Mutating an antibody Fv against a DUF1488 domain-containing protein from Curvibacter

The starting design is an antibody Fv that sits across two neighbouring surfaces of its target, a DUF1488 domain-containing protein from Curvibacter. The heavy chain lies mainly on the target's strands, while the light chain reaches over to a helix. All structures and binding effects here come from computation, not measurement.

Target sequence: MTADFSFEDGGYLIEVYASEVQPGQWKVRSVFQRLSDLDDEHDTAAVIRHESDVIFESMPHAMLAGREQAKQLVRSGSVGL

Starting design: VH: QVQLQHSGGGLEQPGGSLRISCAASGFTHPPLESSWVRQAPGKGLQWVSTIFLIEGVIHYADSVRGRFTVSRDTSKNMVYLQMNSLRVEDTALYYCVKAQGNTDFWGQGTLVTVSS VL: DIQMTQSPATLSVSPGETVTLSCRASQSVVDFLAWYRHKAGQAPMILVSGGLKLASGAPARFSGSGYGTEFTLTITSLQSEDFAVYYCLQIIQFPYTFGQGTKVEVK

Backbone model:
């Protein structure tokens, strides 16, 4: 089972993907593109990917945590270039 | 100014095929995701499919999975919905929806009619 | 699938009134819920985006509140363009599901 969403924060487009890897065990990954790179009308803009090692007990927990973790990565500069 | 231009649509027989299209212009950057939403006569809104921008992940409603295919041409800002094995129940006004920032944009819809 | 139930089905009100519309989810959607206004003959318009924030370009008289399974849309000082059908939409889980709609009509 999967739950996915997208949003903008801190100059990035962000996609968050949550999946149930075992019953009652959810993992989250996130994908980032810089908005400024997209203004060039290129499909070659760099994509930054992050996968959390944390296991969540439910889909709502994973979705909420995925959103907050992605925001923190952007705001701390940890997404990268 | 953002514009979503629909094309395609029309009348088909059950079992037939149709492709509808959505052309986007006026966005300051590519939309986060593109969705198809439909409204059958006298009914509410029903989500059909979504494609995500970066990874290109696609999700479908169960009622259309295996019959409808979303595709895109990002260089032309086009999104397509290929509708195969059409059923009378697929008769609806089909909206293209594109999310950006803290809002979304809707086309005016294209009518698909499936009847014998 | 997450079922979204809206109430009331129909609301008869006068211009200038403050109204609240309700939306209930069959399981938690956290705050991943949006509200739309759908006027006859026009495309739907988003009013409140996921995270219960007023959507860009939506009139300030709209506000969304709630968490988990219970949500409300408040319309203060209802205008003539607000006589329409309103939908809630959960966007936490596929398939995305709309409520069945609330029709707001003139008294």
């Amino acid at each position: 089972m999967t739950a996915d969403f997208s949003f903008e924060d801190g100059g990035y487009l962000i996609e968050v993907y949550a999946s149930e890897v075992q019953p009652g065990q959810w993992k989250v990954r996130s994908v980032f593109q810089r908005l400024s790179d997209l203004d060039d009308e290129h499909d070659t803009a760099a994509v930054i990917r992050h996968e959390s090692d944390v296991i969540f007990e439910s889909m709502p927990h994973a979705m909420l945590a995925g959103r907050e973790q992605a925001k923190q990565l952007v705001r701390s500069g940890s997404v990268g270039l | 100014q953002v514009q979503l231009q629909h094309s395609g649509g029309g009348l088909e027989q059950p079992g037939g095929s149709l492709r509808i299209s959505c052309a986007a212009s006026g966005f300051t950057h590519p939309p986060l995701e593109s969705s198809w939403v439909r409204q059958a006569p006298g009914k509410g809104l029903q989500w059909v499919s979504t494609i995500f921008l970066i990874e290109g992940v696609i999700h479908y409603a169960d009622s259309v999975r295996g019959r409808f295919t979303v595709s895109r041409d990002t260089s032309k800002n086009m999104v397509y919905l290929q509708m195969n094995s059409l059923r009378v129940e697929d008769t609806a006004l089909y909206y293209c929806v594109k999310a950006q920032g803290n809002t979304d944009f809707w086309g005016q819809g294209t009518l698909v009619t499936v009847s014998s | 699938d997450i079922q979204m139930t809206q109430s009331p089905a129909t609301l008869s009100v006068s211009p200038g009134e403050t109204v609240t519309l309700s939306c209930r989810a069959s399981q938690s959607v956290v705050d991943f819920l949006a509200w739309y206004r759908h006027k006859a003959g026009q495309a739907p318009m988003i009013l409140v985006s996921g995270g219960l924030k007023l959507a860009s370009g939506a009139p300030a008289r709209f506000s969304g509140s709630g968490y988990g399974t219970e949500f409300t849309l408040t319309i203060t000082s209802l205008q003539s363009e607000d006589f329409a059908v309103y939908y809630c939409l959960q966007i936490i889980q596929f398939p995305y599901t709309f409520g069945q709609g609330t029709k707001v009509e003139v008294k």

Residues are numbered sequentially along each chain, not by an antibody numbering scheme. Heavy-chain CDR-H2 lies against target E15, Y17 and V31, and CDR-H1 covers the strand around target S6 and E8. Light-chain CDR-L1 and CDR-L3 meet the helix at target M59, P60, M63 and R67. Each design is built on the best one so far, called the reference, and compared with it.

1. Light-chain F32P replaces a CDR-L1 ring that rests against target F5, M63 and R67. Predicted affinity falls. Proline still reaches F5 but neither helix residue, so the large ring probably serves to span the gap between strand and helix. The mutation is dropped.

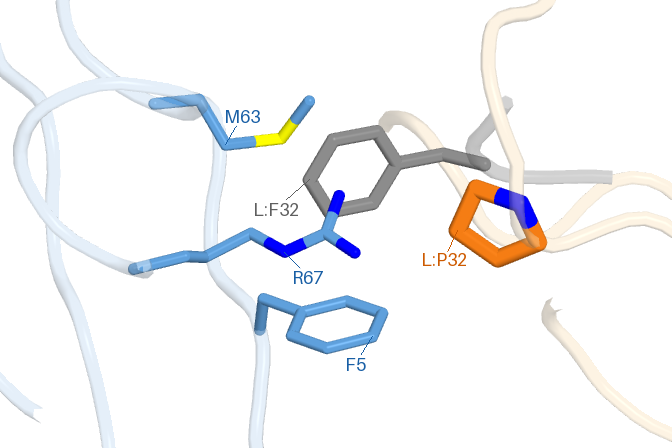
Light-chain F32P beside target F5, M63 and R67, with the old side chain in gray, the new one in orange and target residues in blue. Each close-up shows one of several predicted models, with close polar atoms joined by dashes; the description keeps to bonds found in a majority of the models.

2. Light-chain D31Q changes the CDR-L1 aspartate that forms a salt bridge with target R67. The result is a large fall in predicted affinity, and D31 stays. Glutamine finds no lasting partner and the pose shifts: light-chain F32 and I92 both leave target M63, although I92 picks up P60. A neutral amide apparently cannot replace the charge pairing.

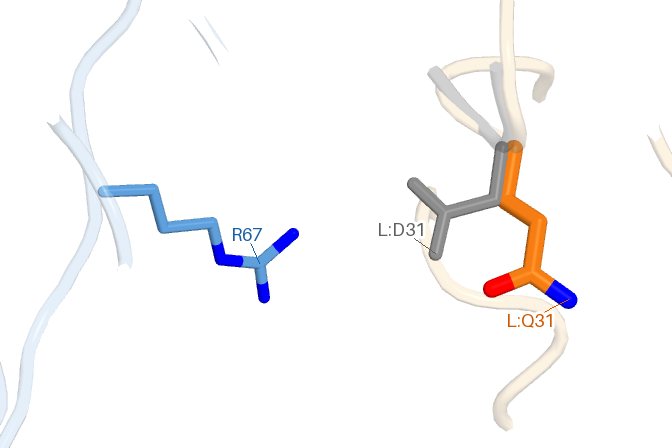
Light-chain D31Q with target R67.

3. Light-chain D31P puts proline in place of that same partner of target R67. Predicted affinity falls steeply, so this is discarded too. Proline makes no stable contact, and as the pose moves, light-chain V30 loses target P60 and light-chain I92 loses M63. Proline may also strain the loop, but the loss it shares with glutamine is the salt bridge, which likely holds the light chain in register on the helix.

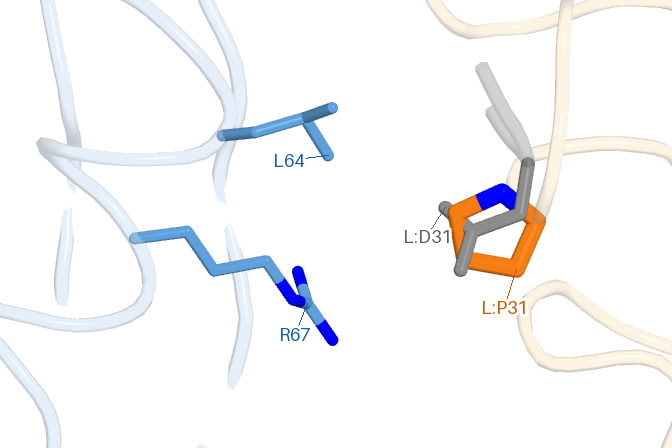
Light-chain D31P with target L64 and R67.

4. Light-chain I92H swaps out a CDR-L3 isoleucine nestled against target M59 and M63. Predicted affinity falls a long way, and I92 is retained. The complex cannot be placed reliably, so there are no new contacts to interpret. Plausibly, a flat, polar imidazole suits the greasy methionine patch much less well than a branched hydrocarbon does.

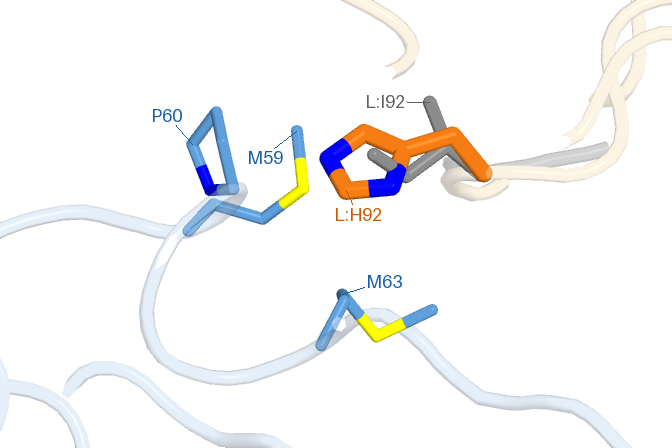
Light-chain I92H, overlaid on the earlier design's pose, with target M59, P60 and M63.

5. Heavy-chain L32Y alters a CDR-H1 leucine lying against target F7, E8 and L13. Predicted affinity is essentially unchanged, and the reference stands. Tyrosine hydrogen-bonds to E8 and touches L13 and L35, but leaves F7. Nearby, heavy-chain E33 gains a bond to the target S6 backbone and heavy-chain L53 reaches target L38, while heavy-chain H29 loses target L35. The gains and losses seem to cancel.

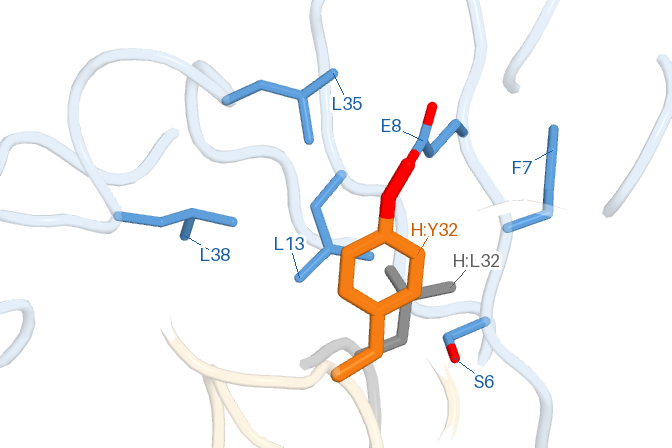
Heavy-chain L32Y among target S6, F7, E8, L13, L35 and L38.

6. Light-chain G51E adds a side chain in CDR-L2, where glycine only grazes target R67. Predicted affinity rises, and this design becomes the reference. The glutamate lies along R67 and forms a salt bridge with target K71. It also comes near the like charge of target E68, but reaching the basic side of the helix appears to outweigh that repulsion.

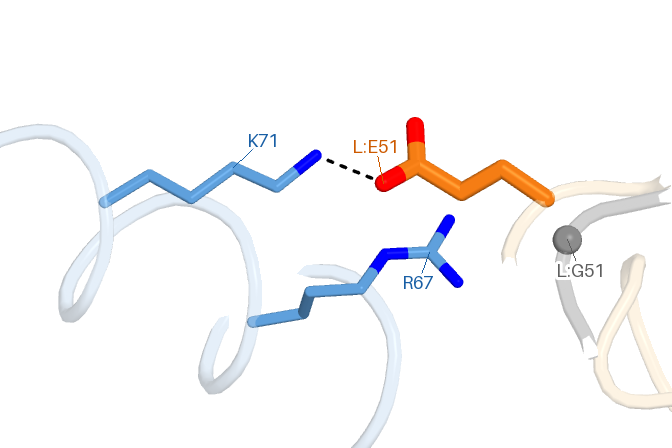
Light-chain G51E with target R67 and K71.

7. Heavy-chain E55A shortens a CDR-H2 glutamate that forms salt bridges with target R29 and R49, touches Y17 and V31, and hydrogen-bonds to E15 through its backbone. Here predicted affinity falls, and the glutamate is kept. Alanine preserves the backbone bond and the Y17 contact but loses both arginines and V31. The cost therefore probably lies in the side chain's charge and reach.

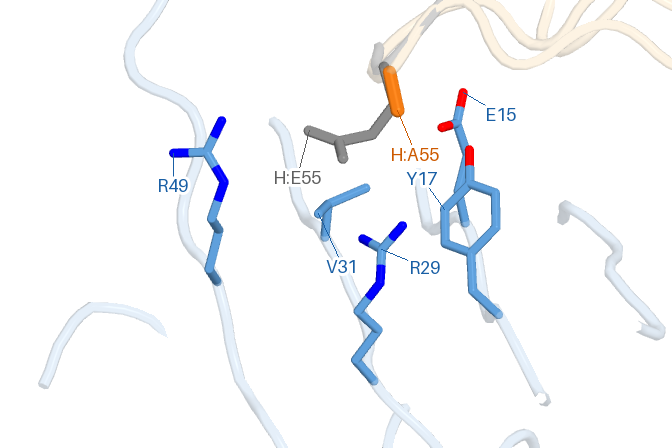
Heavy-chain E55A with target E15, Y17, R29, V31 and R49.

8. Heavy-chain I54L rearranges a CDR-H2 side chain that sits among target L13, E15, V31, Q33 and V47, with a backbone hydrogen bond to E15. Predicted affinity holds about level, so the reference does not change. Leucine keeps that bond and most of the packing, trading target V47 for F32. The site seems to accept either branching pattern in a hydrophobic residue of this size.

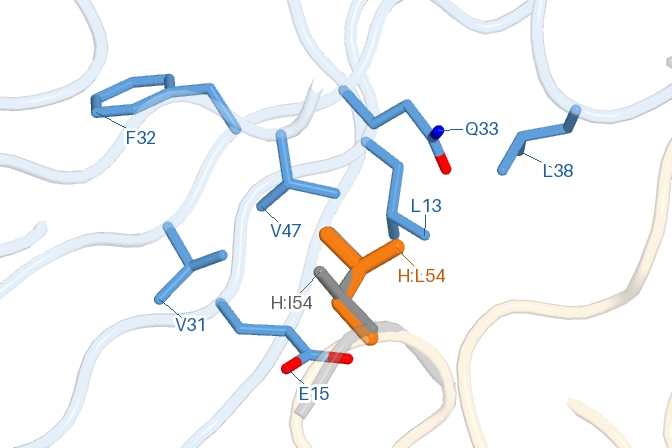
Heavy-chain I54L among target L13, E15, V31, F32, Q33 and V47.

9. Light-chain K53T replaces a CDR-L2 lysine that has no persistent contact with the target. There is no real change in predicted affinity, and the mutation is not carried forward. Threonine makes no lasting contact either, as fits a position outside the interface.

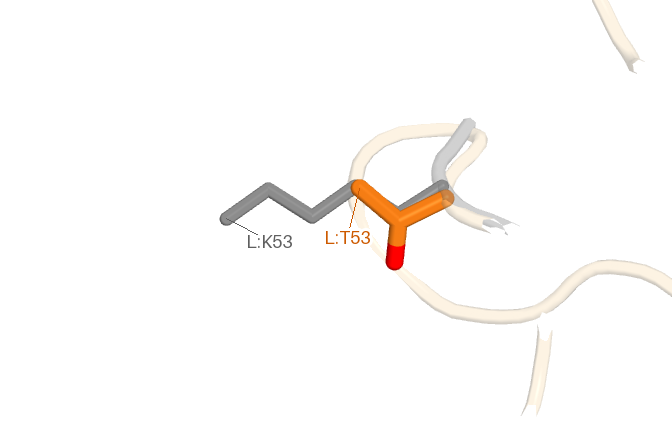
Light-chain K53T, with no target residue near enough to draw.

10. Heavy-chain L32R+F52L changes both CDR-H1 and CDR-H2. In the reference, L32 lies against target S6, F7, E8 and L13, and F52 covers target D4, F5, S6 and E15. With the pair, predicted affinity rises, making this the new reference, with light-chain G51E still in place. Arginine keeps the leucine's contacts and adds hydrogen bonds to the side chain and backbone of target S6, while L52 touches only E15. Elsewhere, heavy-chain H59 settles against target D4 and light-chain V30 reaches target L64, though heavy-chain E55 now sits near the like charge of target E15. The new bonds may help, or the smaller residue at 52 may let the Fv seat better, but neither mutation is tested alone.

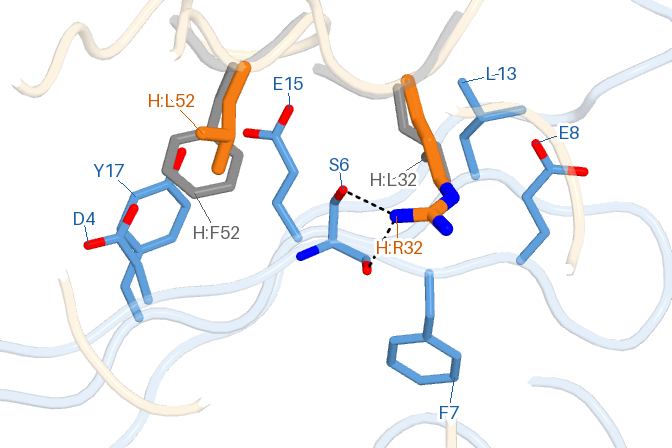
Heavy-chain L32R+F52L with target D4, S6, F7, E8, L13 and E15.

11. Heavy-chain L53M + light-chain S28I alters a CDR-H2 residue whose backbone bonds to target E15 and a CDR-L1 serine that touches target P60. Predicted affinity stays about where it was, and neither is adopted. Methionine keeps the backbone bond and adds target L13, while isoleucine remains on P60. A backbone bond needs no particular side chain, and the added hydrophobic surface seems to bring little.

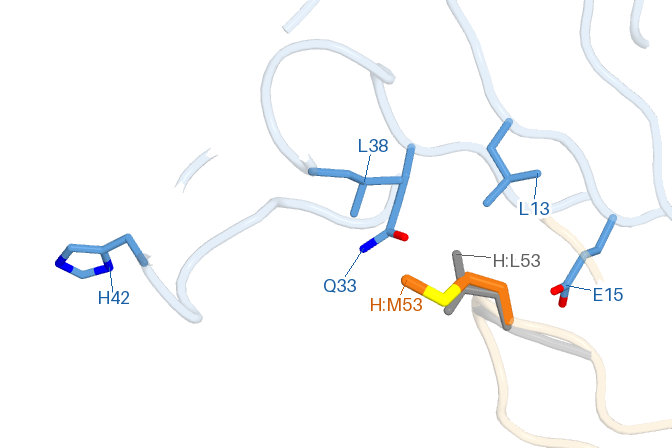
Heavy-chain L53M with target L13, E15, Q33 and L38.

12. Heavy-chain L52R replaces the recently introduced leucine, which touches only target E15. The effect on predicted affinity is negligible, so leucine remains. Arginine forms a salt bridge with target D4, bonds to its backbone and lies against F5 and E15. However, heavy-chain E33 loses its packing against target S6, and light-chain Q93 loses target T2 and A3. Those losses may offset the new salt bridge.

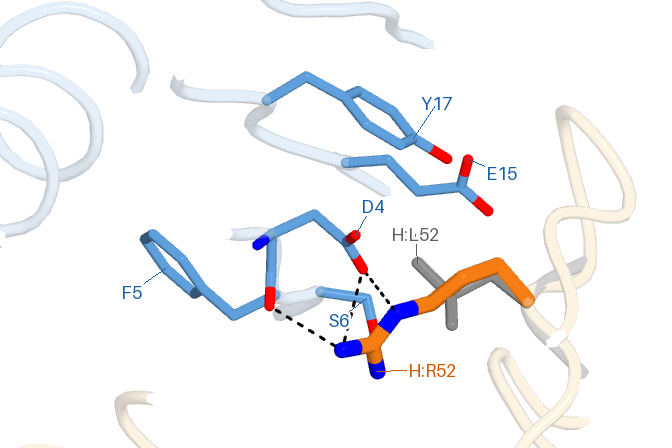
Heavy-chain L52R with target D4, F5, S6, E15 and Y17.

13. Light-chain S28G+F94L trims the serine beside target P60 and a CDR-L3 phenylalanine resting on target D4. Predicted affinity hardly moves, and the reference is retained. Glycine only brushes P60 and leucine has no regular contact. Light-chain Y96 gains a hydrogen bond to the target D4 backbone, while light-chain Q93 lets go of target T2 and A3. Either the lost contacts contribute little or the new bond compensates.

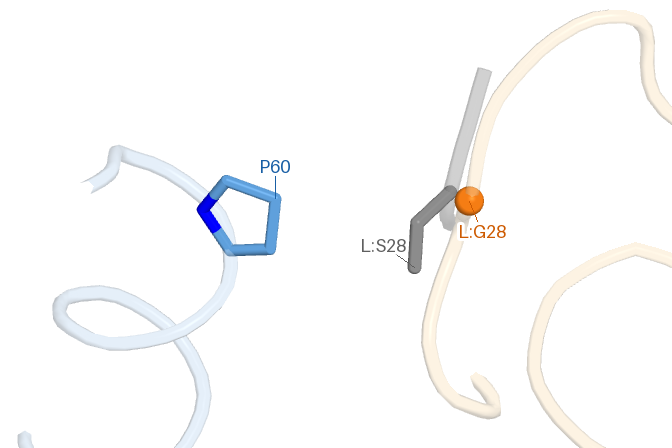
Light-chain S28G with target P60.

14. Light-chain I91V removes a methyl group from a CDR-L3 residue in only marginal contact with target F5. Predicted affinity is much the same, and the mutation is set aside. Valine skims F5 just as lightly, so this position probably matters less to the interface than its neighbour, light-chain I92.

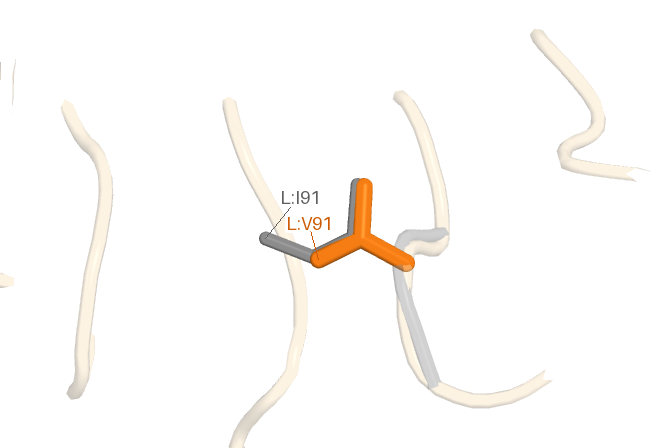
Light-chain I91V, with no target residue within drawing range.

15. Heavy-chain I54Q puts an amide in place of the isoleucine that now sits among target L13, E15, V31, F32, Q33 and V47, its backbone bonded to E15. Predicted affinity falls sharply, and isoleucine stays. Glutamine gives up all of this and merely grazes target R49. The pose shifts, with heavy-chain L52 leaving target E15 and heavy-chain E33 no longer resting on target S6, while heavy-chain H29 reaches target L38. Since leucine is tolerated here, the likely requirement is hydrophobic character.

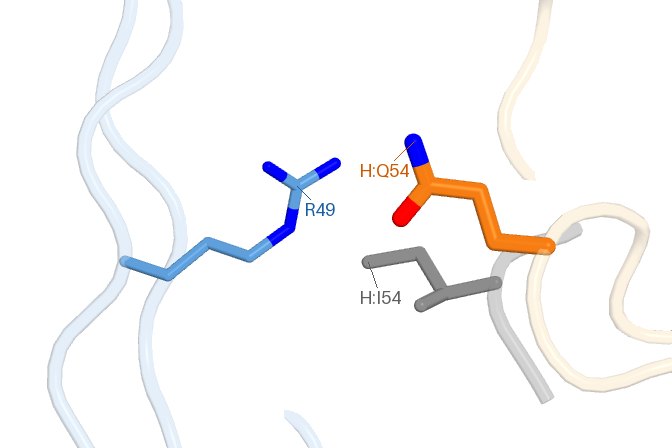
Heavy-chain I54Q near target R49, with the old binder overlaid on the new pose.

16. Heavy-chain H29M changes a CDR-H1 histidine that leans on target L35. No clear difference in predicted affinity results, so histidine is kept. Methionine leans on the same leucine, suggesting that either side chain can supply this modest contact.

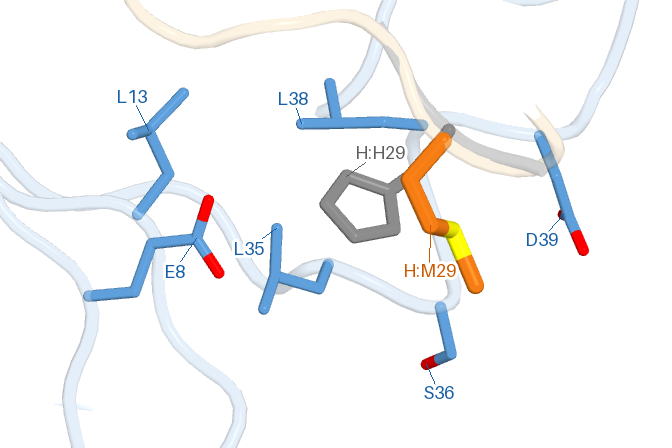
Heavy-chain H29M with target E8, L13, L35 and L38.

17. Heavy-chain R32Y+I54L replaces the arginine that bonds to target S6 and covers F7, E8 and L13, along with the isoleucine in the patch around target L13 and V31. Predicted affinity comes out about even, and the reference holds. Tyrosine keeps the packing without the S6 bonds, and leucine keeps the E15 backbone bond but loses target F32 and V47. Heavy-chain E33 also loses a bond to target S6, while heavy-chain H29 gains one to target E8 and heavy-chain L53 reaches target L38. The arginine's hydrogen bonds thus look replaceable, a further reason not to credit them alone for the gain in design 10.

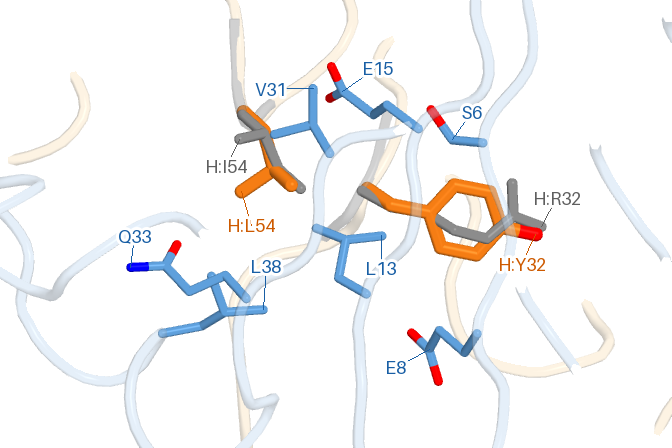
Heavy-chain R32Y+I54L with target S6, E8, L13, E15, V31 and Q33.

The best design overall is design 10, carrying light-chain G51E and heavy-chain L32R+F52L. Its predicted affinity is far above that of the start, and its interface is modelled with confidence.

Final design: VH: QVQLQHSGGGLEQPGGSLRISCAASGFTHPPRESSWVRQAPGKGLQWVSTILLIEGVIHYADSVRGRFTVSRDTSKNMVYLQMNSLRVEDTALYYCVKAQGNTDFWGQGTLVTVSS VL: DIQMTQSPATLSVSPGETVTLSCRASQSVVDFLAWYRHKAGQAPMILVSGELKLASGAPARFSGSGYGTEFTLTITSLQSEDFAVYYCLQIIQFPYTFGQGTKVEVK

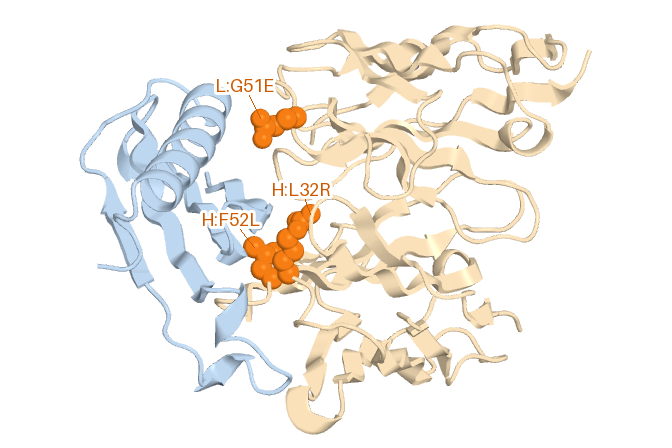
The whole final complex, with the target in pale blue, the binder in pale orange and the side chains that differ from the start as orange spheres.

For this target, the predictions favor hydrophobic packing flanked by acidic residues on both surfaces. On the strands, that means isoleucine or leucine at heavy-chain 54 for the patch around target L13 and V31, glutamate at heavy-chain 55 for target R29 and R49, and a CDR-H2 backbone placed to bond with target E15. On the helix, it means aspartate at light-chain 31 for target R67, glutamate at light-chain 51 for target K71, a large ring at light-chain 32 spanning target F5 and M63, and an aliphatic residue at light-chain 92 on target M59 and M63.

Heavy-chain R32 and L52 are favored as a pair, though both positions accept alternatives. Heavy-chain 29 and 53 and light-chain 28, 53, 91 and 94 tolerate the substitutions tried. The predictions argue against removing the acids at light-chain 31 or heavy-chain 55, putting polar residues at heavy-chain 54 or light-chain 92, and introducing proline at light-chain 31 or 32.